The target is a thioesterase domain-containing protein from Actinomycetes, possibly one domain of a longer chain. The binding site combines a largely helical stretch near its N-terminus with a loop from farther along the sequence.

Target sequence: MSNASGSADNASGRDVIAQFLPQSPFVTKLGIVADHLGADEVRLRLPWDPSNVTIGDMVHGGAIATLADLTVMAAAWCSGQAPPELRGVTVSLALDFMAPARATDVIGVGRVLRRGRSLVNCEAEIVDPEGTLLAKALATYKVG

Starting binder, a 78-residue minibinder: GETITLELDRLNARNPKDLARLVKAMKKAGEIAEKIKEERKDNPNLKVKSIFYPEDEESGSGGEKTQRIRIEIVVEDN

The two are predicted to dock like this:
Amino acid sequence: MSNASGSADNASGRDVIAQFLPQSPFVTKLGIVADHLGADEVRLRLPWDPSNVTIGDMVHGGAIATLADLTVMAAAWCSGQAPPELRGVTVSLALDFMAPARATDVIGVGRVLRRGRSLVNCEAEIVDPEGTLLAKALATYKVG
Amino acid sequence: GETITLELDRLNARNPKDLARLVKAMKKAGEIAEKIKEERKDNPNLKVKSIFYPEDEESGSGGEKTQRIRIEIVVEDN
């Protein structure tokens, strides 16, 4: 299969993110790992851990928000064109919590909706391993 | 604690060869961190983390901007 139709692939950027996530202090503090870092979709996982709960067996909303933020970052860096600089920041993140996550892994599924020159509009769906929708994020990420 | 530092300069984020250099350095940092964790696995207070510091470099003859990346492996064994 050839991508020689003039379309750039950011395989090297995906490799950078694959090395960054397991070595990032805050990511590892929460135990977040990458299940898939693709050109069209990324999947990050927040494994169930009692240290990440708010009350009882409910995964803390802040941990889910962190997962959403990282999922957006990964989507923005892994897809499309290489960024102009090794810099990025979340400009906005709006998250709706729709169902509790109880004693479960939580998965962030990230996709780019639109890529401008430096602003990348992304979404992250937060699901459990059965695919139940737990939360949804809409975000703008600035590359460069 | 102690800190081990790896540095790469003249990285152009849009150059795949430069990103490959970065990936190689990040893999080496991970290997160093894992070696320390294995050598000191008897210490329950051991913490090993990597911190990435991107820094600007001046462009040369008006070409594309480049960055320097410093990777610090910080070892705390309180």

All structures here are predicted, and the binding outcomes are computed from their interfaces rather than measured. Each mutant is made from, and compared with, the incumbent, meaning the best design so far. Substitutions always refer to the binder.

## Mutant 1

Q: How does predicted affinity change with A29->L?

A: It falls sharply. A29, in helix 1, only grazes target Q23, and with leucine the complex cannot be modelled confidently. There may be no room for a larger side chain.

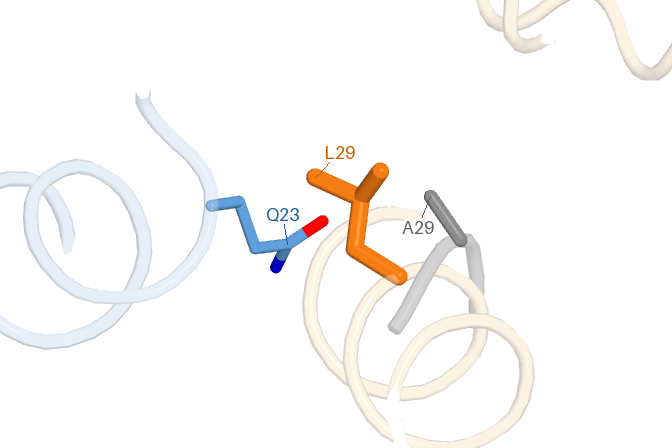
A29->L near target Q23, with the old side chain gray, the new one orange and target residues blue. The close-ups each come from a single predicted structure, whose polar contacts are dashed; the description keeps to bonds found in a majority of the models.

## Mutant 2

Q: Is P54->Q a stronger or weaker predicted binder than the incumbent?

A: Much weaker. P54, in strand 2, lightly touches target L86 and R87, and the mutant finds no reliable placement. A long polar side chain may be a poor neighbour for the hydrophobic L86.

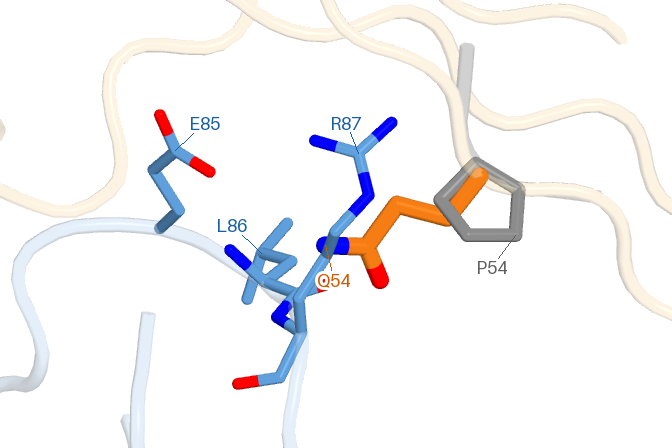
P54->Q with target E85, L86 and R87.

## Mutant 3

Q: In which direction does L11->Q shift predicted affinity?

A: Steeply downward. Loop residue L11 only brushes target L86, yet glutamine leaves the binding mode uncertain. So slight a contact hardly explains the loss; the leucine may also support the binder's own fold.

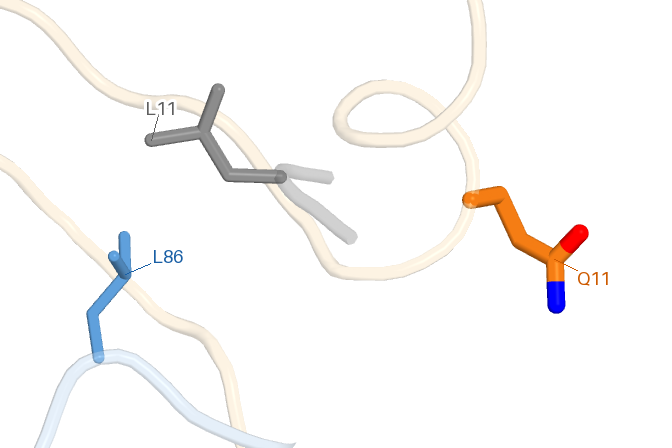
L11->Q with target L86.

## Mutant 4

Q: What happens to predicted binding with A13->E?

A: It stays about level. Loop residue A13 rests on target E85 and L86, whereas glutamate touches only E85, bringing like charges together. Binder Q67 loses its contact with E85 and its hydrogen bond to the L86 backbone.

Meanwhile, binder R14 moves from target P84 to P83, and binder P16 gains contact with target N10 and a backbone hydrogen bond to A11. Gains and losses seem to cancel, and the substitution is not kept.

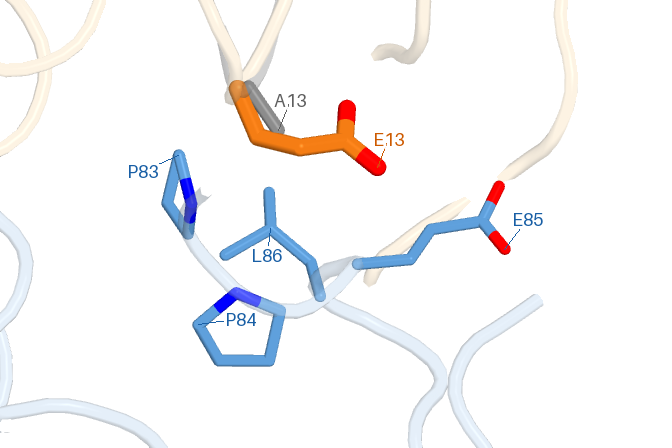
A13->E with target P83, P84, E85 and L86.

## Mutant 5

Q: Characterise the predicted effect of L22->N on binding.

A: Strongly unfavourable. L22, in helix 1, lies against target V16, and no dependable complex emerges with asparagine. A shorter, polar side chain probably cannot replace that hydrophobic pairing.

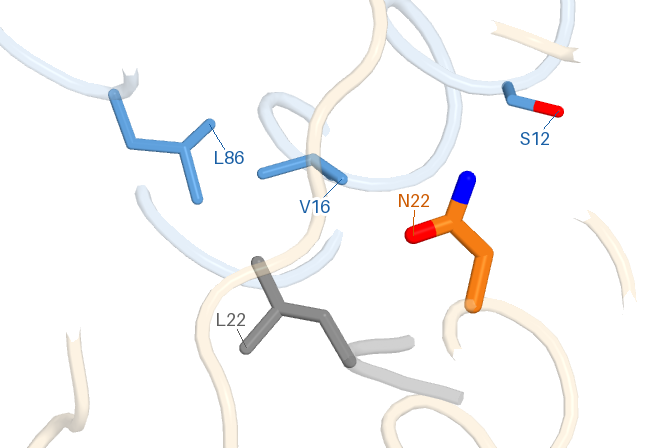
L22->N with target S12, V16 and L86.

## Mutant 6

Q: Would V23->H make predicted binding suffer?

A: Yes, badly. V23, in helix 1, sits against target D15 and V16. With histidine the binder's placement is in doubt, perhaps because the ring is too large and polar for the space.

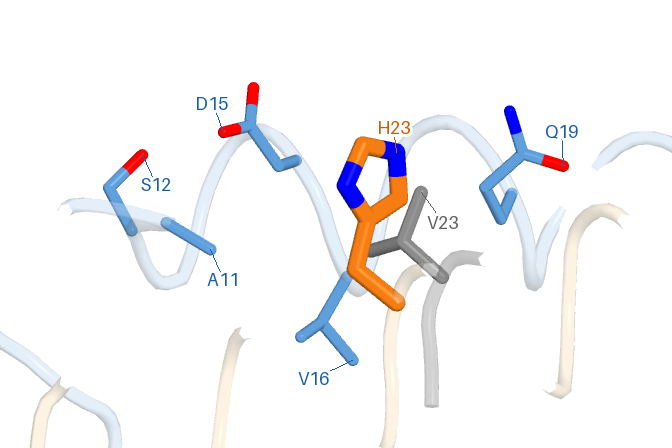
V23->H with target A11, S12, D15, V16 and Q19.

## Mutant 7

Q: Describe the change in predicted affinity from L22->H.

A: It drops a long way. Leucine's contact with target V16 gives way to an unresolved interface, as with asparagine. Histidine is bulkier than asparagine, so size alone seems no substitute for an aliphatic surface.

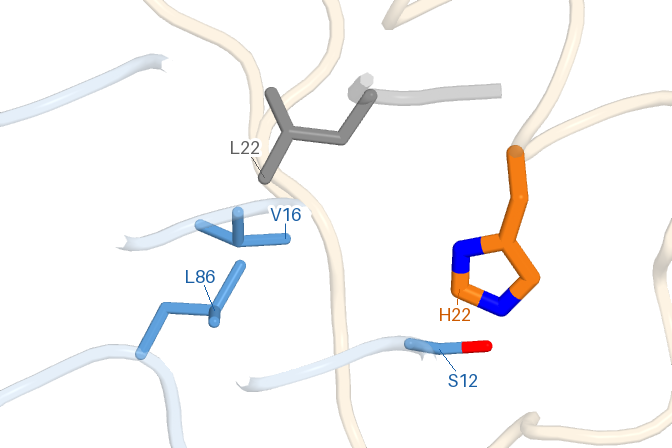
L22->H with target S12, V16 and L86.

## Mutant 8

Q: Is F52->N + P54->G predicted to bind more or less strongly than the incumbent?

A: Far less strongly. In strand 2, F52 covers target F20 and Q23, while P54 skims L86 and R87. The mutant has no trustworthy bound arrangement. Both substitutions remove nonpolar surface, and their effects cannot be separated.

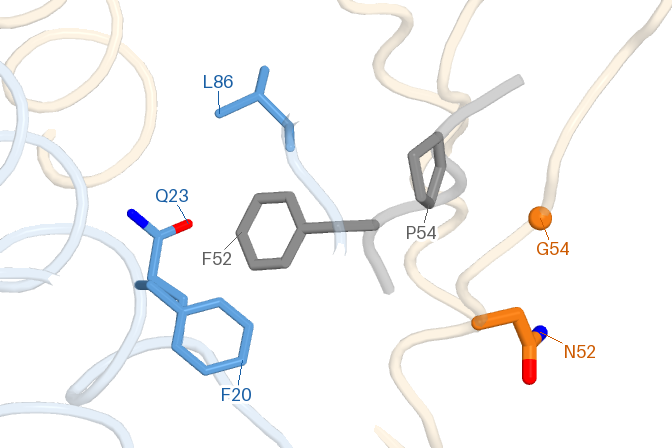
F52->N + P54->G with target F20, Q23 and L86.

## Mutant 9

Q: Which way does F52->L move predicted affinity?

A: Downward. Phenylalanine reaches target F20 and Q23, but leucine keeps no consistent contact with the target. Binder S50 also loses its hydrogen bond to Q23, and a new contact between binder L11 and target L86 does not compensate. Hydrophobicity alone seems insufficient; the ring's reach and flat face probably matter.

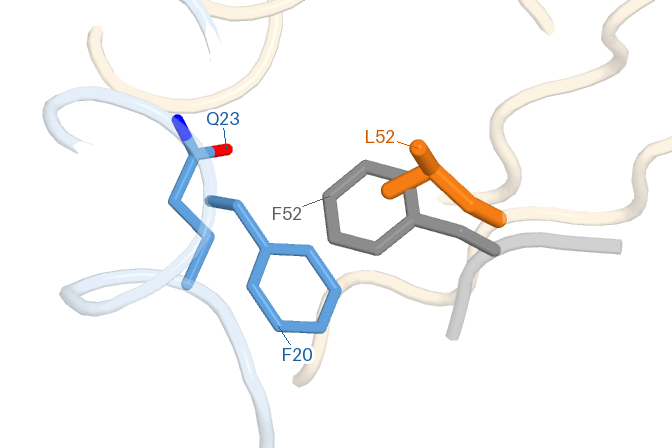
F52->L with target F20 and Q23.

## Mutant 10

Q: What becomes of predicted binding with L22->G + Q67->L?

A: It goes far down, with no well-defined complex. Glycine removes the side chain that meets target V16. Q67, in strand 3, lies against target E85 and L86 and hydrogen-bonds to the L86 backbone, which leucine's side chain cannot do. Either loss could be responsible.

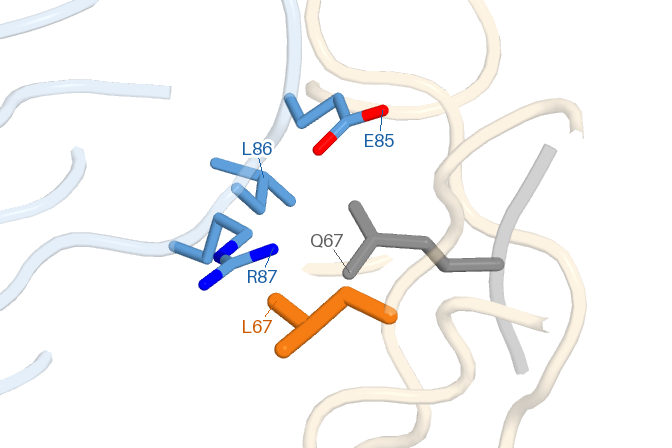
Q67->L with target E85, L86 and R87.

## Mutant 11

Q: What effect is R14->K predicted to have on binding?

A: A favourable one. This loop position leans on target P84 with either residue, so the gains lie nearby: binder L11 now packs on target L86, binder A13 on P83, and binder P16 on N10. The slimmer lysine may let the loop settle closer while keeping its charge. This mutant becomes the incumbent.

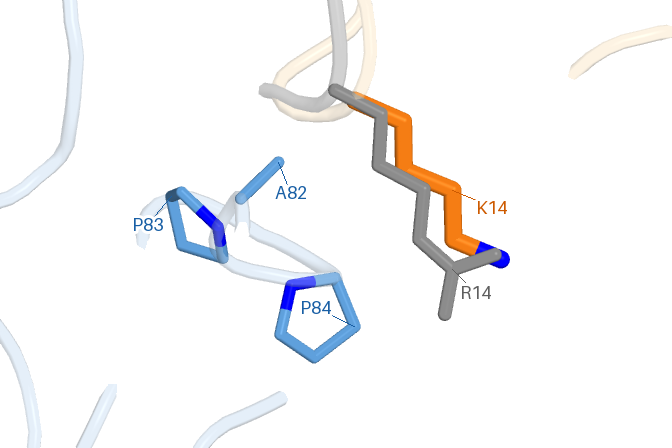
R14->K with target A82, P83 and P84.

## Mutant 12

Q: If A13->P is made, does predicted binding suffer?

A: No, it improves. Alanine touches target P83, E85 and L86, and proline adds P84. Binder P54 also closes onto L86, although binder I69 loses touch with it. Proline's ring may stiffen the binder loop while offering more nonpolar surface to the target's prolines. A13->P joins R14->K in the incumbent.

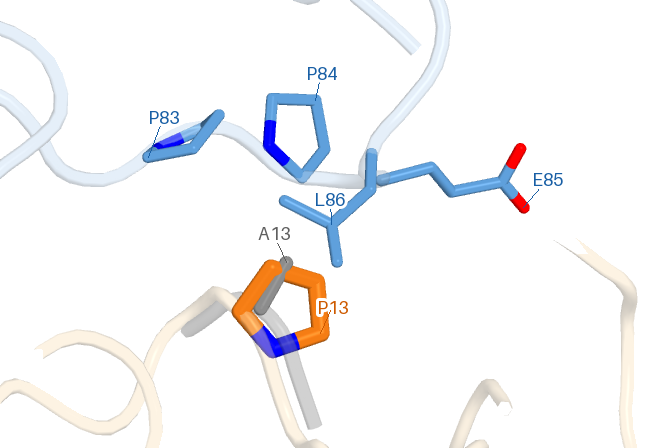
A13->P with target P83, P84, E85 and L86.

## Mutant 13

Q: How does predicted affinity respond to A29->S?

A: It falls heavily. Alanine's faint contact with target Q23 does not explain why serine leaves no credible complex. Since leucine also fares poorly here, helix 1 may need a residue that is both small and nonpolar.

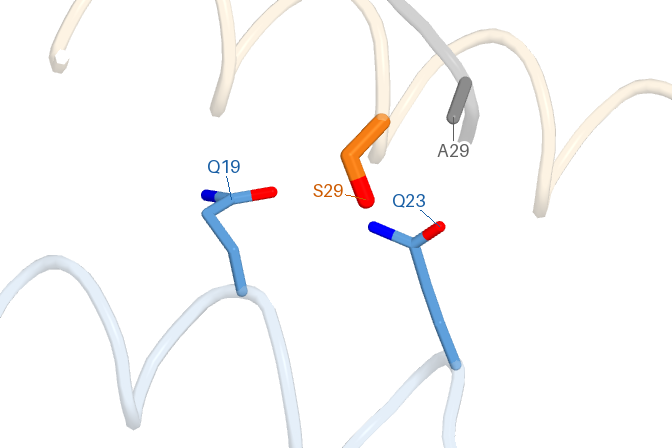
A29->S with target Q19 and Q23.

## Mutant 14

Q: Is K14->E + S50->A a stronger or weaker predicted binder than the incumbent?

A: Much weaker, and its position on the target is uncertain. K14 rests on target P84, and glutamate reverses its charge near the acidic E85. S50, in strand 2, hydrogen-bonds to target Q23 through a hydroxyl that alanine lacks. Neither substitution can be singled out.

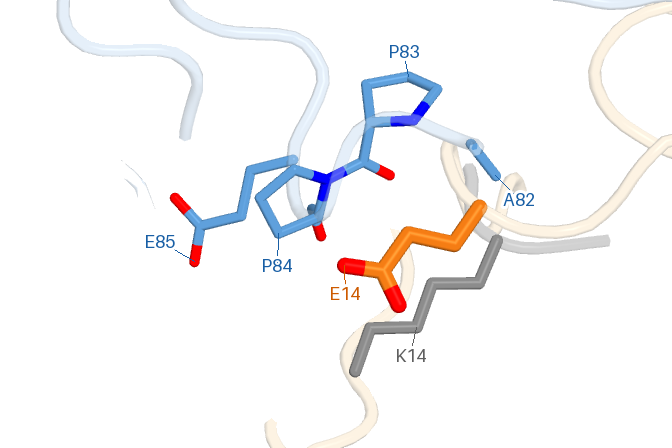
K14->E with target A82, P83, P84 and E85.

## Mutant 15

Q: In which direction does P54->V + E58->P shift predicted affinity?

A: Upward. V54 packs on target L86 as proline does, and binder I69 regains its contact with L86. Loop position 58 makes no lasting target contact before or after. Valine is nonpolar and suits a strand, while proline may steady the loop, but the credit cannot be divided. Both substitutions enter the incumbent.

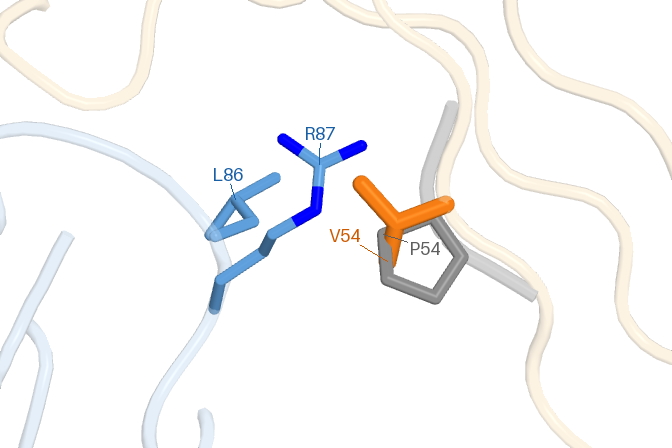
P54->V with target L86 and R87.

## Mutant 16

Q: What happens to predicted binding with F52->S + E55->M?

A: It goes down sharply, and no convincing complex forms in the model. Serine removes the ring lying on target F20 and Q23, while methionine removes a strand 2 negative charge that just reaches target R87. The F52->L result makes the lost ring a likely cause, though E55->M may contribute.

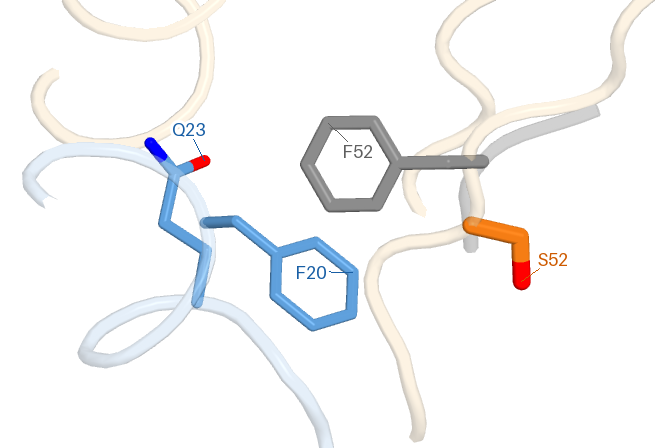
F52->S with target F20 and Q23.

## What the predictions favour

The best design is mutant 15, carrying A13->P + R14->K + P54->V + E58->P. Its interface is modelled confidently, and its predicted binding is far better than the starting binder's.

Final sequence: GETITLELDRLNPKNPKDLARLVKAMKKAGEIAEKIKEERKDNPNLKVKSIFYVEDEPSGSGGEKTQRIRIEIVVEDN

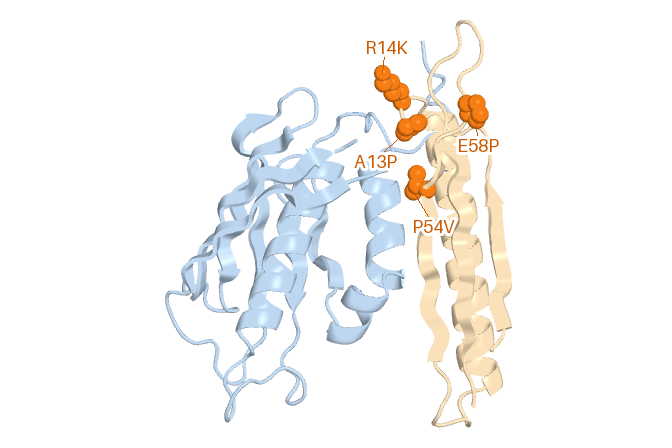
The final complex, with the target pale blue, the binder pale orange and side chains that differ from the start as orange spheres.

Along the target's helical stretch, the predictions favour close nonpolar packing: binder L22 and V23 against target V16, and an aromatic ring at binder position 52 against target F20 and Q23. Binder M26 also spans target V16, Q19 and F20, though no mutant tests it.

At the target loop, they favour proline at binder position 13 and lysine at 14, facing the target's prolines. Target L86 is surrounded by binder P13, L22, V54 and I69, with binder Q67 hydrogen-bonding to its backbone. Binder D56 and K65 form salt bridges to target R87 and E85 respectively, though neither is tested and each also lies near a like charge.

The predictions argue against polar replacements at binder positions 11, 22 and 23, glutamine at 54, and loss of the ring at 52. Position 29 is best left as alanine, since either added bulk or a hydroxyl there greatly lowers predicted binding.